Reshaping an antibody Fv against an Hpt domain-containing protein

The starting design is an antibody Fv with no settled way of sitting on its target, an Hpt domain-containing protein from Desulfosediminicola (possibly a single domain of it). All structures and binding outcomes here are computed, not measured.

Target sequence: MSTVTVFVDIDLKELIPLFLNGRREDIAALKKALSEENYEELKNLGHSLKGVGGGYGFHFISDIGDKIEKSAKNTDAAHIQSLIDEIETSLDNLEIIYED

Starting design: VH: DVQLQESGPSLVKPSQTLSLTCSVTGDTIDYNQNSWIRKFPGNRLEYMGYVMAEGFTKYNPSLKSRISITRDTSKNQYYLDLNSVTTEDTATYYCANESLDYWGQGTLVTVSA VL: DIVLTQSPATLSVTPGNSVSLSCRASQSIDNILHWYQQKSHESPRLLIKYASTRASGIPSRFRGRGRGTRFRLSINSVETEDFGMYFCQQWKKVPYTFGGGTKLEIK

Predicted starting complex, target first:
Amino acid sequence: MSTVTVFVDIDLKELIPLFLNGRREDIAALKKALSEENYEELKNLGHSLKGVGGGYGFHFISDIGDKIEKSAKNTDAAHIQSLIDEIETSLDNLEIIYED
Amino acid sequence: DVQLQESGPSLVKPSQTLSLTCSVTGDTIDYNQNSWIRKFPGNRLEYMGYVMAEGFTKYNPSLKSRISITRDTSKNQYYLDLNSVTTEDTATYYCANESLDYWGQGTLVTVSA
Amino acid sequence: DIVLTQSPATLSVTPGNSVSLSCRASQSIDNILHWYQQKSHESPRLLIKYASTRASGIPSRFRGRGRGTRFRLSINSVETEDFGMYFCQQWKKVPYTFGGGTKLEIK
């Protein structure tokens, strides 16, 4: 199981716990929306993930969010499931390095 | 669909403050790094900075003493203030969402006596 | 600041031919590089995000590749609407700097 290393601006350090908790809530919402085959909600959640990830240095979250948004437009449930698994696993194996 | 629109003065005198508004429709600014970018004569683009819904900002260090980016989530708007402008601040100013999927039309601001 | 160097500065092409544009970063930016098109009197348009992912509505003739410090944008079978300026941008570290641009023009 590989570690996902993220470099974060030291000025954002105090916001990171809240940011990460928000992503766990997003994962739960994604799982719920997928189980309900609610592709409009999956699209919206993917769009939101795409929007928030980069500013905190979590570029992998923005990348995955974009892919979820695209996959939801194509109703590709299997790909969305794999993307949800990828983001959850990455968060579980996260190492944060703070930089100036 | 998402639309961003810049508004504000097209002419500003040196030493004054340049103030612009970005109005966003079709999406909420709550989830984004709400960005300002400018394009100088000669096709050079410069990222100026962003504001998040929580009020957190990050600025280009070259502008840090002069720039302020703020927002009003109830109006779905965010703002640029650039203090102490010189003619070198003449540029087309764009607002854009975090992913830079959507840009405003741009507004040319000329700094001249 | 991370410097992005685009080459060539100008690229002349006959429609139907294929082209490749280069962007080089002064330090590693992983895959966190975006490509934009800007036509005269228009706002920039996102083409490619994260080096290789096409933005919504972008034709498949646009392809991005690269990681680390070297990135390329390919346009297969250039169409007349493709002429204009192309910029790369790194989004790894503020300031999110842009390249100087490549002008794609009709030969």

Residues are numbered sequentially along each chain, not by an antibody convention. Each candidate is built on the best design so far and compared with it.

If heavy-chain Asp101Glu + light-chain Arg54Asp + light-chain Trp91Ser are made, binding is predicted to be poorer. These lengthen an acid in CDR-H3, reverse a charge in CDR-L2 and remove a bulky ring from CDR-L3. Neither version docks reliably, so no contacts explain the result.

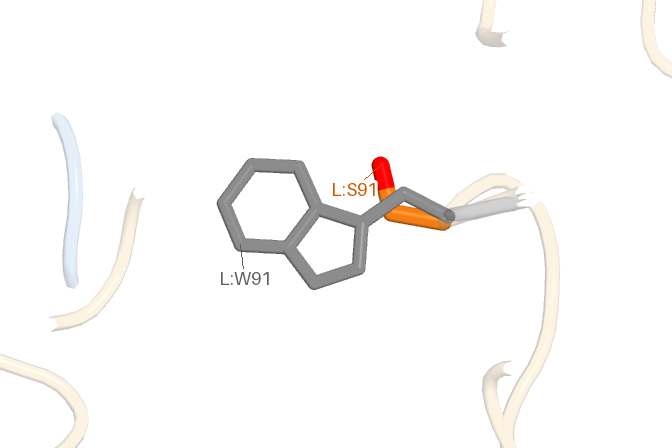
Light-chain Trp91Ser, with the old binder laid onto the new pose, the old side chain gray and the new one orange; target residues, blue in close-ups, are too distant to be drawn. Here and below, any dashes link polar atoms that lie close in one sampled model; the discussion ignores those that don't recur across predictions.

After heavy-chain Tyr50Thr + light-chain Ala55Met + light-chain Lys92Leu, the predicted affinity is lower. CDR-H2 loses an aromatic ring while CDR-L2 and CDR-L3 become more hydrophobic, and the Fv's placement stays uncertain.

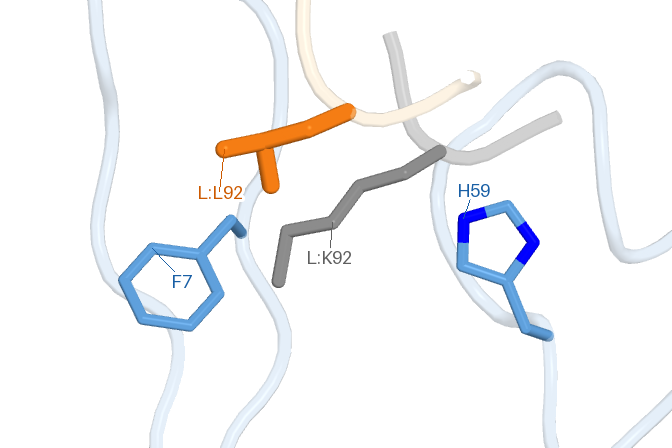
Light-chain Lys92Leu, with target Phe7 and His59.

The heavy-chain Phe56Gly + light-chain Ile32Asp candidate underperforms the starting design in modelled binding. It gives up hydrophobic side chains in CDR-H2 and CDR-L1, though without a dependable pose the cause is unclear.

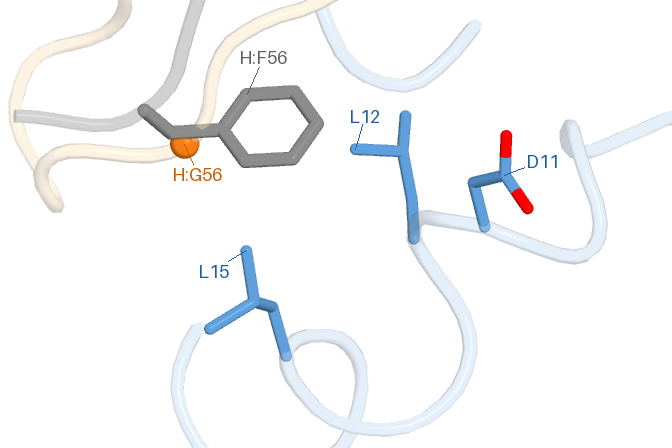
Heavy-chain Phe56Gly, with target Asp11, Leu12 and Leu15.

If heavy-chain Asp27Arg + light-chain Ala55Ser + light-chain Lys93Gly are made, binding is expected to be poorer. A reversed charge in CDR-H1, an added hydroxyl in CDR-L2 and a flexible glycine in CDR-L3 leave no defined interface to interpret.

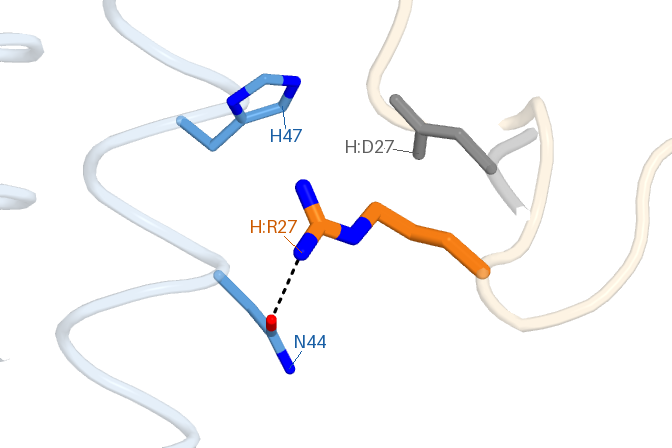
Heavy-chain Asp27Arg, with target Asn44 and His47.

After light-chain Lys49Trp + Tyr50Thr, the computed affinity is lower. The pair adds a large ring in the framework and removes its aromatic neighbour in CDR-L2. Docking remains unresolved, and the starting design stays.

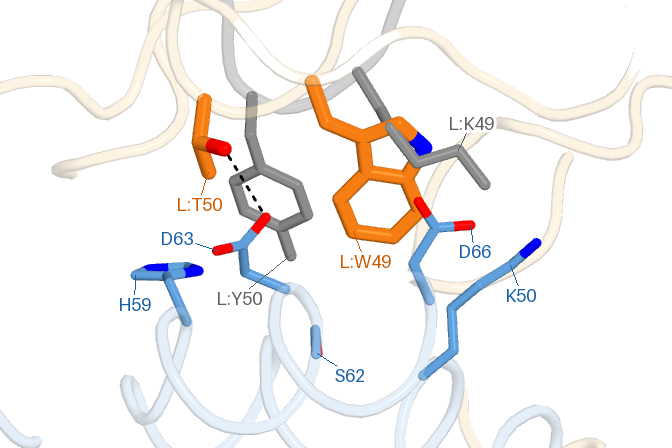
Light-chain Lys49Trp + Tyr50Thr, with target Lys50, His59, Ser62, Asp63 and Asp66.

The light-chain Asp30Gln + Trp91Leu candidate outperforms the starting design in predicted binding. The Fv now takes a definite position. Light-chain Gln30, in CDR-L1, rests against Phe7 on a target strand, and the backbone of light-chain Leu91 hydrogen-bonds to His59 on a target helix. A neutral amide may suit the phenyl ring better than an acid does, and leucine may let CDR-L3 settle while keeping some hydrophobic bulk. Neither substitution can be credited alone, and both are carried forward.

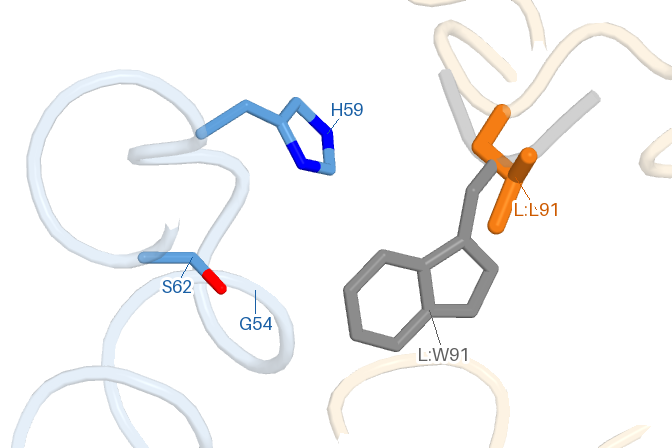
Light-chain Trp91Leu, with target Gly54, His59 and Ser62.

If heavy-chain Ser99Thr + Leu100Phe are made, binding is predicted to be far poorer. In CDR-H3, Ser99 skims target Lys50, Gly51, Gly54, Gly55 and Ser62, while its neighbour Leu100 lies against target Lys50 and Gly51. With both enlarged, the defined pose disappears. Glycines let a partner come very close to a helix, so the extra bulk may be hard to accommodate. The pair is discarded.

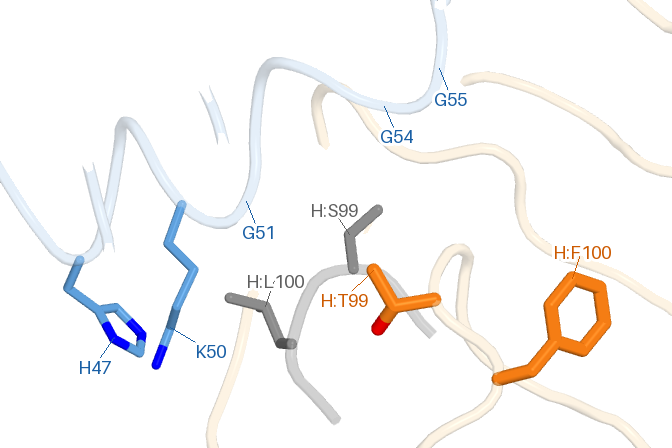
Heavy-chain Ser99Thr + Leu100Phe, with target His47, Lys50, Gly51, Gly54 and Gly55.

After heavy-chain Met52Ile + Leu100Thr, the predicted affinity is lower. Met52, in CDR-H2, covers target Gly55 and Tyr56, just along the helix from where heavy-chain Leu100 sits. Both replacements branch close to the backbone and may follow this surface less well. The Fv's placement becomes uncertain again, and neither is kept.

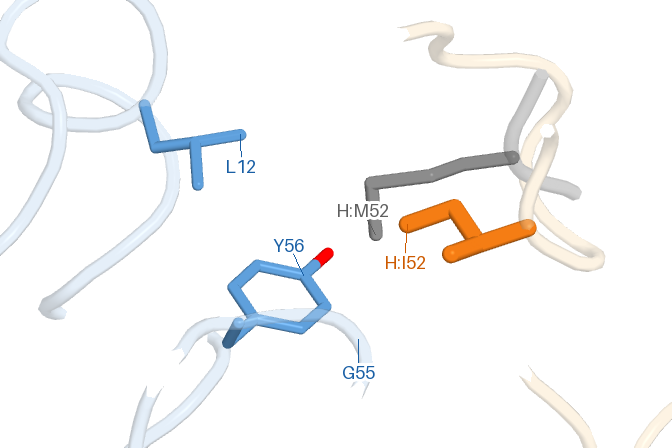
Heavy-chain Met52Ile, with target Leu12, Gly55 and Tyr56.

The light-chain Lys92Arg candidate far outperforms the best design so far in modelled binding. At this CDR-L3 position, lysine and arginine both lie against target Phe7 and form a salt bridge with target Glu99. Elsewhere, heavy-chain Phe56 gains contact with target Asp9, and the backbone of light-chain Arg54 hydrogen-bonds to target Lys70. Heavy-chain Gln33 loses its hydrogen bond to the backbone of target Gly55, and heavy-chain Lys58 loses its packing with target Asp9 and salt bridge to Asp11.

These exchanges do not explain so large a gain. Arginine's flat guanidinium group may simply fit better between a ring and a carboxylate. The substitution is carried forward.

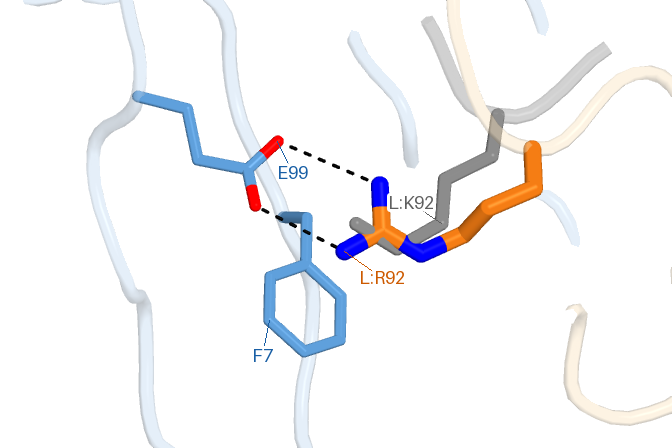
Light-chain Lys92Arg, with target Phe7 and Glu99.

If heavy-chain Ser99Thr is made alone, binding is expected to be comparable. Serine now sits against target Gly51, whereas threonine only grazes Lys50, Gly51 and Gly54. The heavy-chain Gln33 hydrogen bond and Lys58 salt bridge return, heavy-chain Leu100 regains target Gly51, and heavy-chain Phe56 leaves target Asp9. The substitution is not kept, but its neutrality suggests that Leu100Phe, alone or in combination, lies behind that pair's steep decline.

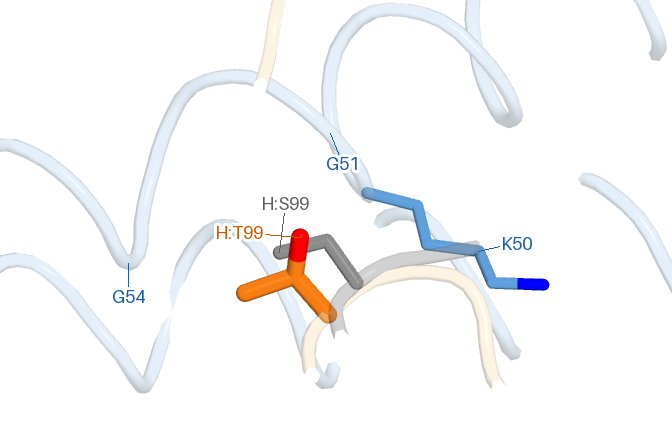
Heavy-chain Ser99Thr, with target Lys50, Gly51 and Gly54.

After heavy-chain Gln33Met + Glu54Phe + Ser99Thr, the computed affinity is higher. Met33, in CDR-H1, lies over target Gly55 just as glutamine does. In CDR-H2, Glu54Phe trades a hydrogen bond to target Tyr56 for hydrophobic contact with target Leu15. Heavy-chain Thr99 again only brushes the target. Heavy-chain Lys58 recovers its salt bridge to target Asp11, while heavy-chain Tyr31 loses contact with target Gly51.

Since Ser99Thr alone is neutral, the gain plausibly comes from nonpolar packing by methionine, phenylalanine or both. All three substitutions are carried forward.

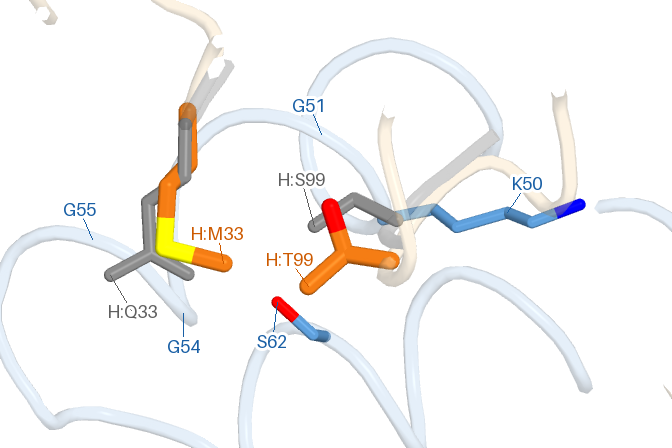
Heavy-chain Ser99Thr + Gln33Met, with target Lys50, Gly51, Gly54, Gly55 and Ser62.

The light-chain Ile32Ser candidate falls far short of the best design so far in predicted binding. Ile32, in CDR-L1, presses against target His59, and with serine the Fv no longer docks reliably. A small polar side chain probably cannot replace the hydrophobic surface beside that ring. Isoleucine stays.

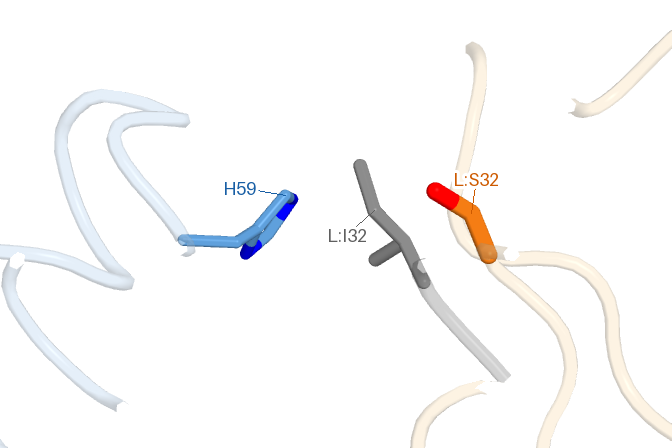
Light-chain Ile32Ser, with target His59.

If heavy-chain Tyr102Trp + light-chain Tyr50Trp are made, binding is predicted to be poorer. In CDR-H3, position 102 loses its faint contact with target His47. In CDR-L2, tryptophan still covers target His59, Ser62 and Asp63, but lacks tyrosine's hydrogen bond to His59. Light-chain Gln30 also loses a hydrogen bond to the backbone of target Thr5. These losses may outweigh new contacts from heavy-chain Tyr31 to target Ser48 and from heavy-chain Tyr50 to the backbone of target Gly55. Neither substitution is kept.

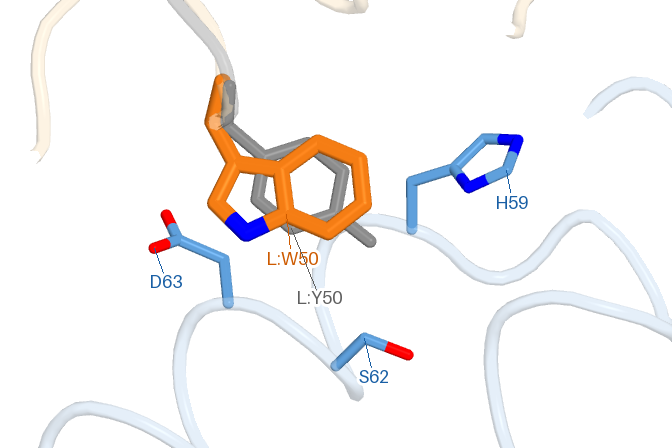
Light-chain Tyr50Trp, with target His59, Ser62 and Asp63.

After heavy-chain Lys58Arg + Thr99Ser + Leu100Phe, the modelled affinity is lower. Arg58, in CDR-H2, preserves the salt bridges to target Asp9 and Asp11, shifting its packing from the former to the latter, and heavy-chain position 99 stays peripheral. Phenylalanine, however, loses leucine's hold on target Lys50 and Gly51. That seems the likeliest cost, although heavy-chain Asn32 and Glu98 gain contacts with target Gly51 and Gly54, respectively. The candidate is dropped.

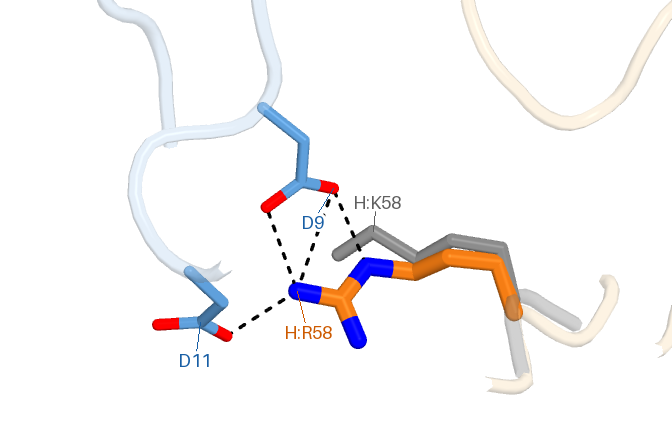
Heavy-chain Lys58Arg, with target Asp9 and Asp11.

The light-chain Ile32Glu candidate greatly underperforms the best design so far in computed binding. Glutamate keeps the contact with target His59 and even adds a hydrogen bond. Yet light-chain Gln30 and Arg54 lose their hydrogen bonds to target Thr5 and Lys70, and light-chain Lys49 ends up near the like charge of target Lys70. Partly burying a carboxylate may also be costly. As with serine, the result suggests that this position needs a hydrophobic side chain, and isoleucine stays.

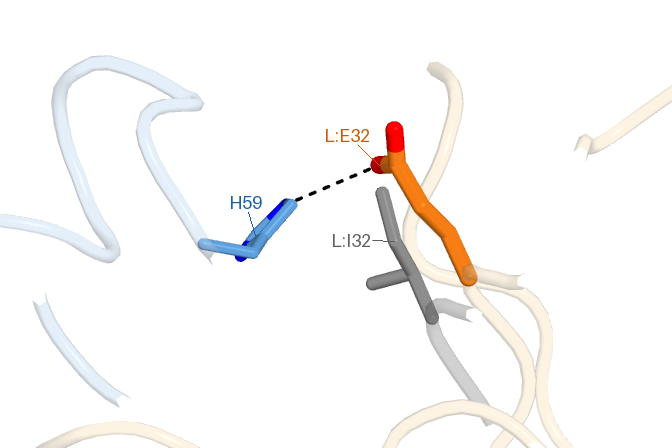
Light-chain Ile32Glu, with target His59.

If heavy-chain Asn32His + Leu100Phe are made, binding is expected to be poorer. In CDR-H1, asparagine hardly reaches target Gly51 and Val52, whereas histidine lies against Gly51 and hydrogen-bonds to its backbone. Heavy-chain Glu98 adds hydrogen bonds to the target backbone at Gly54 and Gly55. But heavy-chain Phe100 again finds no lasting contact, heavy-chain Asp101 loses its salt bridge to target Lys50, and light-chain Gln30 loses its bond to target Thr5. The new bonds apparently do not compensate, and the pair is dropped.

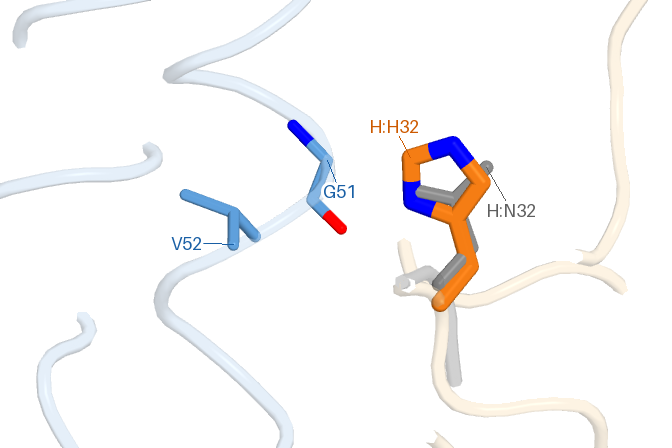
Heavy-chain Asn32His, with target Gly51 and Val52.

The best design overall carries heavy-chain Gln33Met + Glu54Phe + Ser99Thr and light-chain Asp30Gln + Trp91Leu + Lys92Arg. It has a confidently modelled interface and is predicted to bind far better than the starting design.

Final design: VH: DVQLQESGPSLVKPSQTLSLTCSVTGDTIDYNMNSWIRKFPGNRLEYMGYVMAFGFTKYNPSLKSRISITRDTSKNQYYLDLNSVTTEDTATYYCANETLDYWGQGTLVTVSA VL: DIVLTQSPATLSVTPGNSVSLSCRASQSIQNILHWYQQKSHESPRLLIKYASTRASGIPSRFRGRGRGTRFRLSINSVETEDFGMYFCQQLRKVPYTFGGGTKLEIK

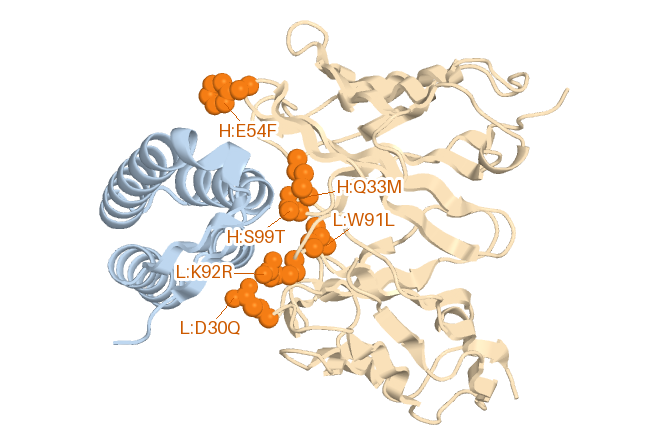
The whole final complex, with the target pale blue, the binder pale orange and the side chains that differ from the start as orange spheres.

Against this target, the predictions most clearly favor arginine at light-chain 92, beside target Phe7 and Glu99, and hydrophobic isoleucine at light-chain 32, against target His59. Single substitutions support both choices. Around them, on less direct evidence, light-chain Gln30 meets target Thr5 and Phe7, light-chain Tyr50 and the Leu91 backbone hydrogen-bond to target His59, and light-chain Thr53 and the Arg54 backbone bond to target Asp63 and Lys70, respectively.

From the heavy chain, the predictions favor nonpolar side chains: Met33, Met52 and Leu100 over the target's glycine-rich helical surface, and Phe54 and Phe56 against target Leu15 and Leu12. Charged residues flank this patch, with heavy-chain Lys58 pairing with target Asp9 and Asp11, heavy-chain Asp101 with target Lys50, and heavy-chain Asp27 hydrogen-bonding to target His47.

The predictions argue against small polar or acidic residues at light-chain 32. They also discourage phenylalanine or threonine at heavy-chain 100 and tryptophan at light-chain 50, though these appear only alongside other substitutions. Throughout, they favor preserving existing packing and charge pairing over adding hydrogen bonds at their expense.